# Antibody variants against a DUF1311 domain-containing protein

The antibody Fv covered a mostly helical surface of its target, a DUF1311 domain-containing protein from Sphingomonadales. An acidic stretch faced heavy-chain CDR-H2, a patch of ring side chains met CDR-H3, and a methionine-rich hydrophobic area lay under the light chain. All structures and binding outcomes here were computed, and none was measured.

Target: MILLTLLAAAQTQTIDCDNAVTQSAMTQCARQSFAKADALLNAEYRQTMAIMRKLDAEPGSHPAGDTRPGYAAALTEAQRAWIAFRDAHCRTMGYQMRGGSAEPMLVWGCRETLTRDRTEQLIDLRKN

Starting design: VH: QVQLQESGPGLVKPSETLSLTCTVSGFSVSSADQHWVRQAPGKGLEWLGVIRYSGRTHYNTPFTSRLTISVDTSKNQFSLKLSSVTAADTAVYYCARVGFDFDVHWGQGTLVTVSS VL: EIVLTQSPDFQSVTPKEKVTITCRASQSSFFFLHWYQQKPDQSPKLLIKHALVLDSGIPSRFSGSGSGTDFTLTINSLEAEDAATYYCQQTKNRPYTFGQGTKLEIK

Structure prediction before any mutation:
């Protein structure tokens, strides 16, 4: 109860990201932009996963003698690997400004870009 | 060495389709995003569109009805078709590769003149 | 669409002087702003990527600063070979856009 109350009370203030000029404000704006991209990815992931589960349930979706993962399991594996890649790669990207005040903003921007790209990949996957 | 080279007719008649090909070497055409950019004589740079490594395309708003960007992986090429051209489409056309971490390579450009 | 406005459109400068070129974005572009140099009859050449990072092989007299909506390209000690047109480009949102260009000439 106390922890949940503290989390609710820690709601962040709104920053005008069209006019953010300090490094800390711009970094927070990059983080917020990533959070929006992440929410879109999660929504798309749920839709794509639902399609993959339907494919697993269809008669004939599992060829005789095929021991490989089903559609949903393969997508789960792919998404976990992709998250690990995104976060590791964007750490490397941030190292271009390593130790500087701009490093976190570059990390968040990199994460946003890769996350928006992944959403496009998942859309393409469920259309096929 | 990554290299890009534009090719195609330098003269196109009004109302016809402008068609250009970019031949790439030193990397697979499907390993990065492939862009088209143009520059009218004495003017600035204008982004036309991209074909993503996935095959998905995005076009600049004025061109959505006239522009097609496509890829031919067997020839390691990508191409531009711009239909219904006018004199306003006279420009130097550049192809460009944008790879991971904003690794950018440009072709040398080719002038296309739209004239009767 | 993010509109990029450069200033000045044209500048005539003396060698060895410090030159600044500005680029203002109509919407925040964070760090997704890049600077190009273009000499007559040549392709654009990338100078600065992600607002701040000097591209490989670019002389250290070039630097980038700013983020969000206000960006600056600085040439600390102008060389004769720096006479060119300079463009900013944003890649935050499609459609990607360029500034109108800034032409530098040598006095």
């Amino acid at each position: 109860m106390i922890l949940l109350t503290l989390l609710a009370a820690a709601q962040t203030q709104t920053i005008d990201c069209d006019n953010a000029v300090t490094q800390s404000a711009m970094t927070q704006c990059a983080r917020q932009s990533f959070a929006k991209a992440d929410a879109l990815l999660n929504a798309e992931y749920r839709q794509t996963m639902a399609i993959m589960r339907k494919l697993d349930a269809e008669p004939g979706s599992h060829p005789a003698g095929d021991t490989r993962p089903g559609y949903a399991a393969a997508l789960t594996e792919a998404q976990r690997a992709w998250i690990a890649f995104r976060d590791a790669h964007c750490r490397t990207m941030g190292y271009q400004m390593r130790g500087g005040s701009a490093e976190p903003m570059l990390v968040w921007g990199c994460r946003e870009t890769l996350t928006r790209d992944r959403t496009e990949q998942l859309i393409d996957l469920r259309k096929n | 060495q990554v290299q890009l080279q534009e090719s195609g007719p330098g003269l196109v008649k009004p109302s016809e389709t402008l068609s250009l090909t970019c031949t790439v070497s030193g990397f697979s055409v499907s390993s990065a995003d492939q862009h088209w950019v143009r520059q009218a004589p004495g003017k600035g740079l204008e982004w036309l569109g991209v074909i993503r490594y996935s095959g998905r395309t995005h076009y600049n708003t004025p061109f959505t009805s006239r522009l097609t960007i496509s890829v031919d992986t067997s020839k390691n090429q990508f191409s531009l078709k711009l239909s219904s051209v006018t004199a306003a489409d006279t420009a130097v056309y550049y192809c460009a590769r944008v790879g991971f971490d904003f690794d950018v390579h440009w072709g040398q450009g080719t002038l296309v003149t739209v004239s009767s | 669409e993010i509109v990029l406005t450069q200033s000045p459109d044209f500048q005539s400068v003396t060698p060895k002087e410090k030159v600044t070129i500005t680029c203002r974005a109509s919407q925040s572009s964070f760090f997704f702003l890049h600077w190009y140099q273009q000499k007559p009859d040549q392709s654009p050449k990338l100078l600065i990527k992600h607002a701040l990072v000097l591209d490989s092989g670019i002389p250290s007299r070039f630097s980038g600063s700013g983020s969000g909506t206000d960006f600056t390209l600085t040439i600390n000690s102008l060389e004769a070979e720096d006479a060119a047109t300079y463009y900013c480009q944003q890649t935050k949102n499609r459609p990607y856009t360029f500034g109108q260009g800034t032409k530098l000439e040598i006095k």

Numbering runs sequentially along each chain, without an antibody scheme. Each candidate was made from and compared with the working design, the best so far.

## Candidate 1

With heavy-chain R to A at position 52 and D to T at position 101, plus light-chain L to F at position 52, this candidate was expected to be a weaker binder. Originally, heavy-chain R52 formed salt bridges with target D117 and E120, heavy-chain D101 hydrogen-bonded to target Q96, and light-chain L52 rested against target M97. The variant could not be placed reliably, though alanine could not have kept those bridges.

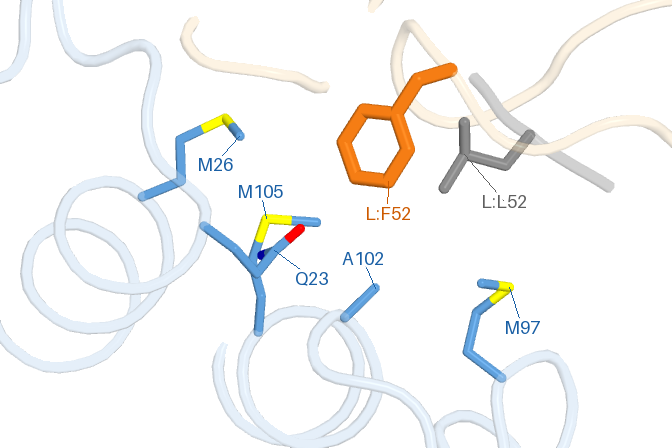
Light-chain L to F at position 52, old side chain gray and new orange, with target M26, M97 and A102 in blue. Here and below, any dashes link polar atoms that lie close in one sampled model; some don't hold up in repeat predictions, and the text doesn't count them.

## Candidate 2

Heavy-chain F to W at position 100 was expected to weaken binding. The phenylalanine had nestled against target F85 and H89. Tryptophan's larger ring may have fitted poorly, but its position remained uncertain.

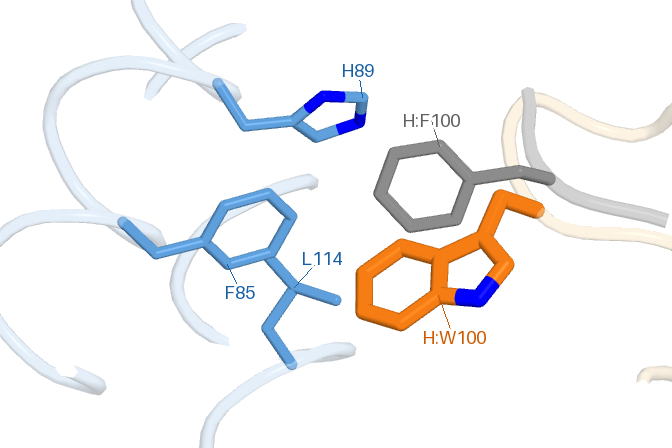
Heavy-chain F to W at position 100, with target F85, H89 and L114.

## Candidate 3

Light-chain S to E at position 28 gave a weaker predicted binder. The serine had only grazed target C17, and without a dependable new structure, the contacts did not explain the loss.

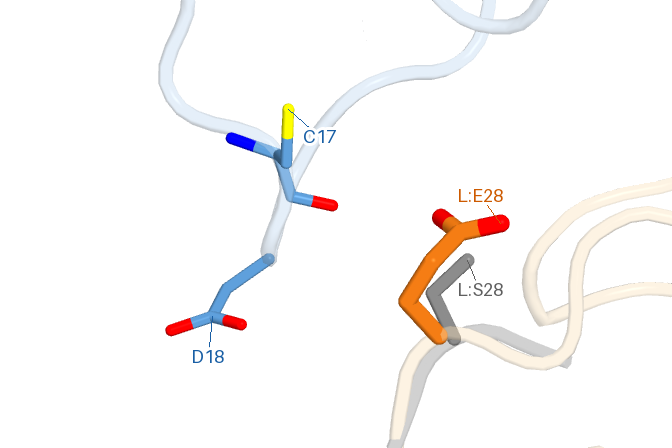
Light-chain S to E at position 28, with target C17 and D18.

## Candidate 4

Pairing heavy-chain F to Y at position 100 with light-chain V to H at position 53 was expected to weaken binding. Light-chain V53 had lightly brushed target Q96 and M97. Both mutations added polarity near hydrophobic target residues, a possible cost, but the new arrangement was unresolved.

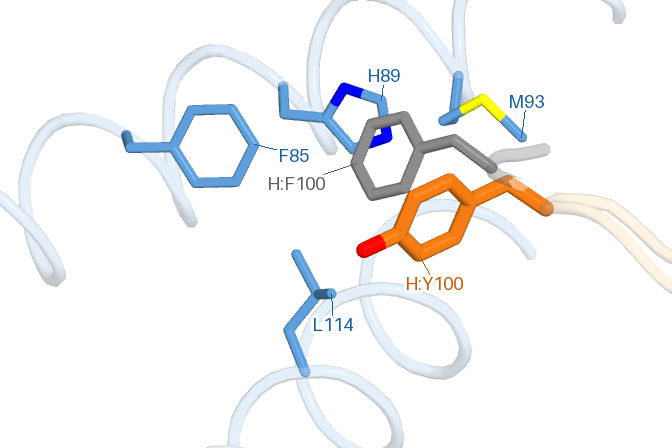
Heavy-chain F to Y at position 100, with target F85, H89 and M93.

## Candidate 5

Heavy-chain R to S at position 52 and light-chain K to E at position 92 produced a candidate expected to be weaker. Light-chain K92 had formed a salt bridge with target E112. No trustworthy pose emerged, but removing two positive charges and adding a negative one probably suited this acidic surface poorly.

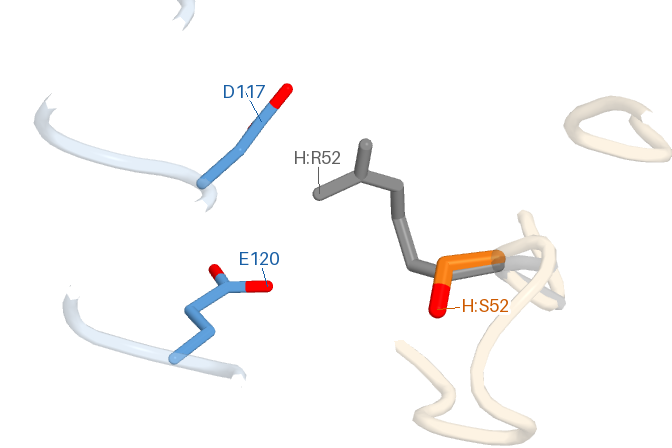
Heavy-chain R to S at position 52, overlaid on the earlier pose, with target D117 and E120.

## Candidate 6

For heavy-chain F to A at position 100 with light-chain H to I at position 50, the prediction was weaker binding. Light-chain H50 had scarcely reached target M93, whereas alanine removed the ring lying against target F85 and H89. The binding geometry was unclear, and the two effects could not be separated.

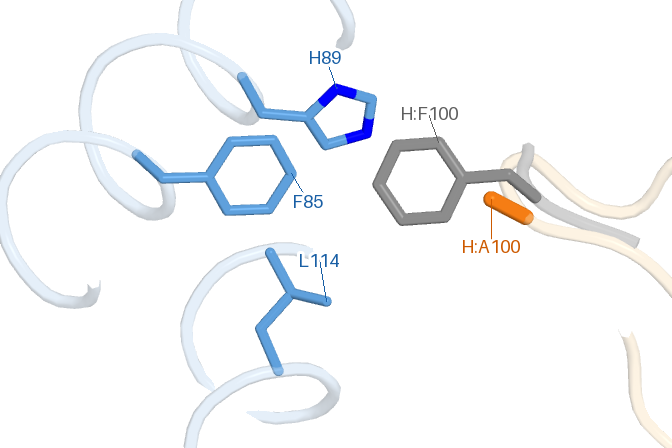
Heavy-chain F to A at position 100, overlaid on the earlier pose, with target F85 and H89.

## Candidate 7

Heavy-chain F to S at position 100, alone, was expected to make a weaker binder. Its contacts could not be established. With larger and smaller replacements both faring worse, phenylalanine's size and nonpolar ring appeared to suit this site.

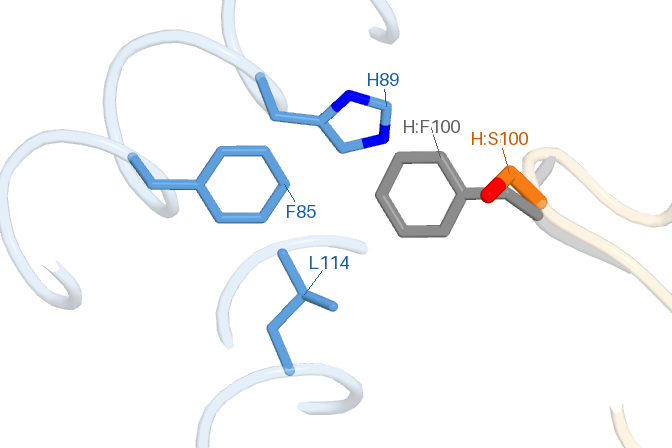
Heavy-chain F to S at position 100, overlaid on the earlier pose, with target F85 and H89.

## Candidate 8

Heavy-chain R to N at position 52 and Y to H at position 53, with light-chain F to W at position 31, lowered predicted binding. Heavy-chain Y53 had hydrogen-bonded to target Q121, and light-chain F31 had covered target M105 and L106. Lost charge or altered ring sizes could have mattered, but the modelled complex was too uncertain to say.

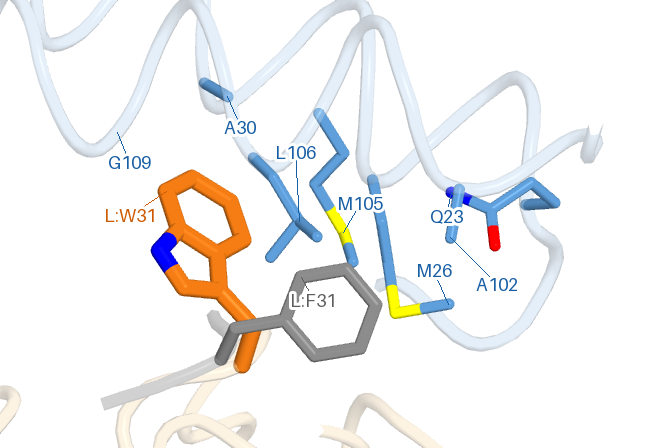
Light-chain F to W at position 31, with target M105, L106 and G109.

## Candidate 9

Carrying heavy-chain S to W at position 54 and light-chain F to I at position 30, this candidate was expected to be a far stronger binder. Where serine had merely skimmed target D124, tryptophan hydrogen-bonded to it and spread over D117 and Q121. Light-chain I30 kept target A30 while exchanging C29 and S33 for hydrophobic M105. Either mutation could have improved the fit, and both entered the working design.

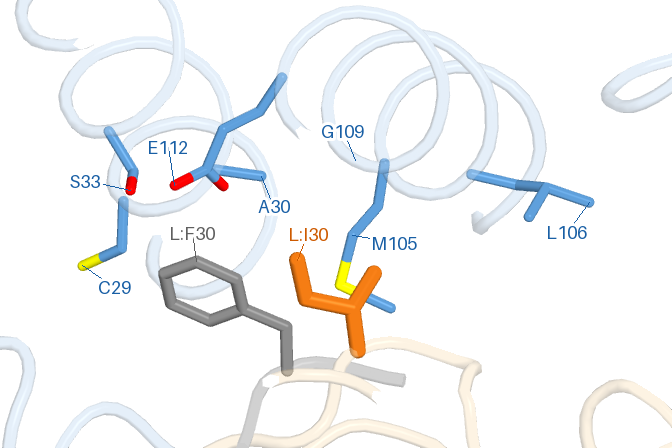
Light-chain F to I at position 30, with target C29, A30, S33 and M105.

## Candidate 10

Heavy-chain R to G at position 52 plus light-chain K to L at position 92 was expected to give a far weaker binder. Their respective salt bridges to target D117 and E112 vanished, as did light-chain R94's bridge to target E120. New hydrogen bonds from light-chain S28 to the target backbone apparently could not compensate.

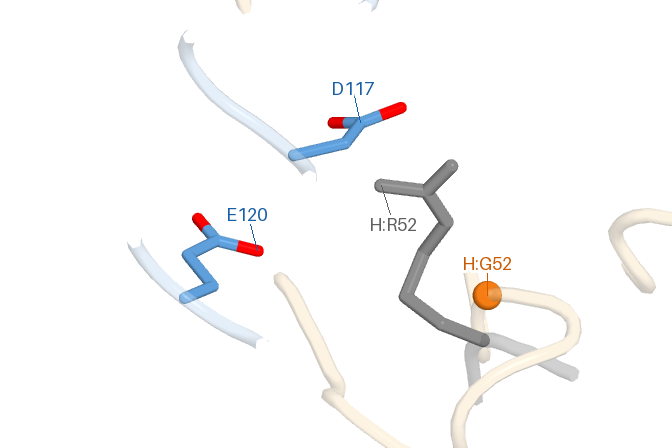
Heavy-chain R to G at position 52, with target D117 and E120.

## Candidate 11

Heavy-chain Y to S at position 53 and H to Y at position 58, with light-chain F to M at position 32, weakened predicted binding. Heavy-chain S53 lost the hydrogen bond to target Q121, while heavy-chain Y58 and light-chain M32 retained target E120 and G109, respectively. The binder also shifted, losing light-chain packing against target M97 and M105, which may have contributed.

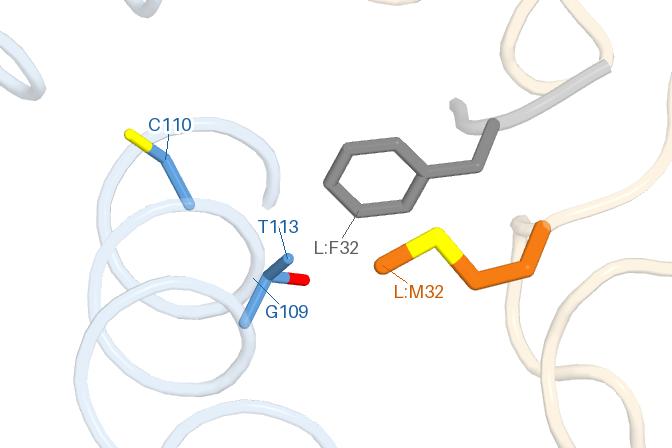
Light-chain F to M at position 32, with target G109, C110 and T113.

## Candidate 12

Light-chain A to M at position 51 was expected to make a far stronger binder. Alanine had made no lasting contact, whereas the long, flexible methionine reached target M105, plausibly filling a hydrophobic gap. The binder shifted, gaining heavy-chain packing against target M93, L114 and E120 as light-chain F32 left target G109. This became the working design.

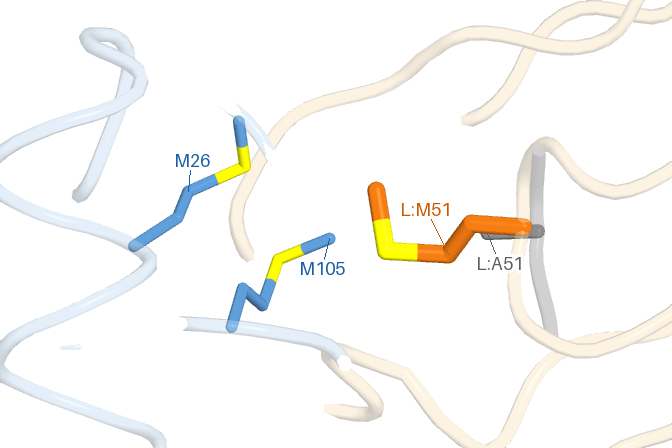
Light-chain A to M at position 51, the old binder overlaid on the new pose, with target M26 and M105.

## Candidate 13

After heavy-chain R to K at position 52 and D to S at position 101, plus light-chain F to Y at position 32, a stronger binder was expected. Heavy-chain K52 kept the salt bridge to target D117, and heavy-chain R56 took over the one to target E120. Heavy-chain S101 stayed against target M93 without aspartate's hydrogen bond to target H89. Light-chain Y32, bearing a hydroxyl, added hydrogen bonds to target E112 and T113. All three were carried forward, their individual contributions unknown.

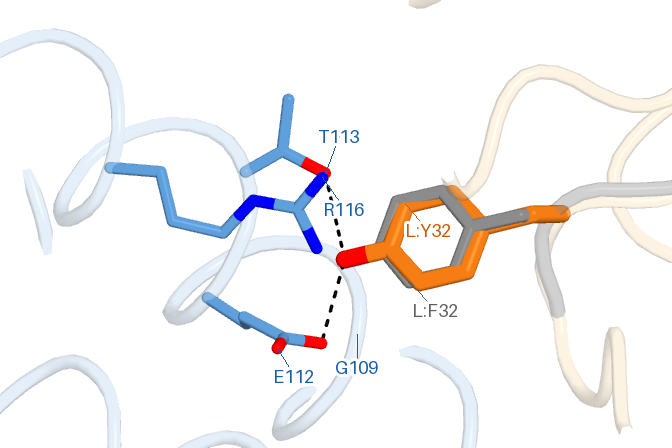
Light-chain F to Y at position 32, with target E112, T113 and R116.

## Candidate 14

Heavy-chain W to N at position 54 with light-chain V to L at position 53 was expected to bind far more weakly. Asparagine preserved the hydrogen bond to target D124 but gave up the ring's packing across D117, E120 and Q121. Leucine kept valine's partners and added target M97. Lost ring coverage seemed the likelier cause, though it was not isolated.

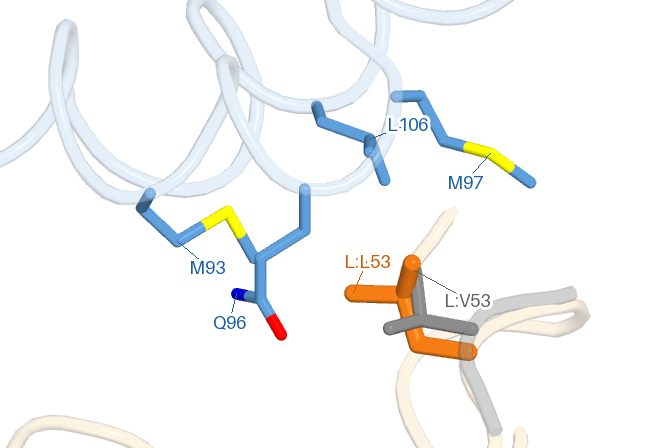
Light-chain V to L at position 53, with target Q96, M97 and L106.

## Candidate 15

Heavy-chain W to R at position 54 and H to N at position 58 yielded a far weaker predicted binder. Arginine formed salt bridges with target D117 and D124 but retained packing only against Q121, and asparagine lost the hydrogen bond to target E120. Added charge pairing apparently could not offset the combined losses.

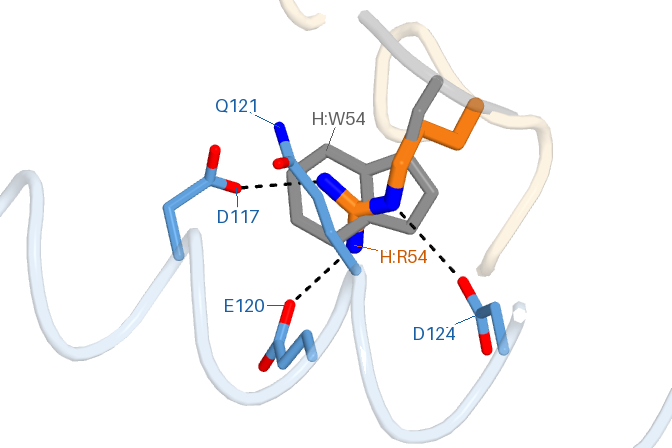
Heavy-chain W to R at position 54, with target D117, E120, Q121 and D124.

## Candidate 16

Heavy-chain S to G at position 31, with light-chain N to G at position 93 and R to L at position 94, left expected binding about unchanged. Neither heavy-chain residue engaged the target consistently. Light-chain N93's faint contact with target R116 and light-chain R94's salt bridge to target E120 disappeared. They were perhaps dispensable, or offset by light-chain K92's new hydrogen bond to target S33. The working design stayed.

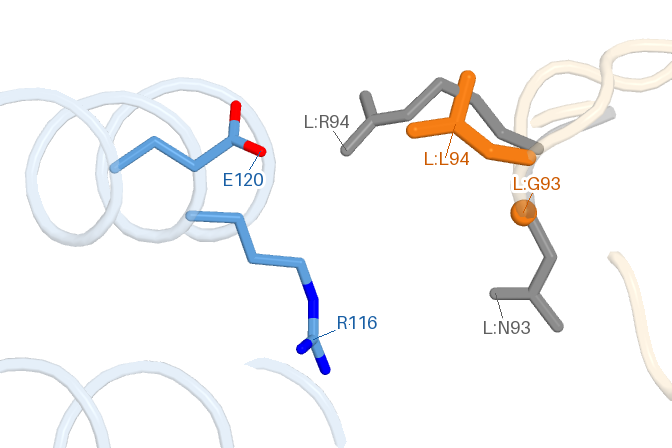
Light-chain N to G at position 93 and R to L at position 94, with target R116 and E120.

## What the predictions favored

Candidate 13 was the best overall, expected to be a far stronger binder than the start, with a confidently modelled interface. It carried heavy-chain K52, W54 and S101 and light-chain I30, Y32 and M51.

Final design: VH: QVQLQESGPGLVKPSETLSLTCTVSGFSVSSADQHWVRQAPGKGLEWLGVIKYWGRTHYNTPFTSRLTISVDTSKNQFSLKLSSVTAADTAVYYCARVGFSFDVHWGQGTLVTVSS VL: EIVLTQSPDFQSVTPKEKVTITCRASQSSIFYLHWYQQKPDQSPKLLIKHMLVLDSGIPSRFSGSGSGTDFTLTINSLEAEDAATYYCQQTKNRPYTFGQGTKLEIK

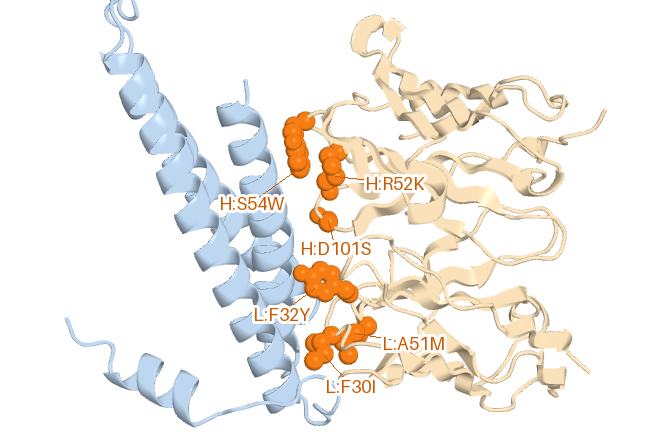
The final complex, target pale blue and binder pale orange, with side chains differing from the start as orange spheres.

Against target D117, E120, Q121 and D124, the predictions favored a positive charge at heavy-chain 52 and a broad, hydrogen-bonding ring at 54, supported by heavy-chain Y53, R56 and H58. These preferences were inferred from combined mutations. Near target F85 and H89, single mutations supported phenylalanine at heavy-chain 100, although its final contact was a backbone hydrogen bond.

Over target M26, M105 and L106, the predictions favored hydrophobic light-chain residues, most clearly M51, alongside I30 and F31. Light-chain Y32 offered a hydroxyl where the target turned polar. Disfavored candidates removed the charge at heavy-chain 52, replaced heavy-chain W54 or F100, or placed glutamate at light-chain 28.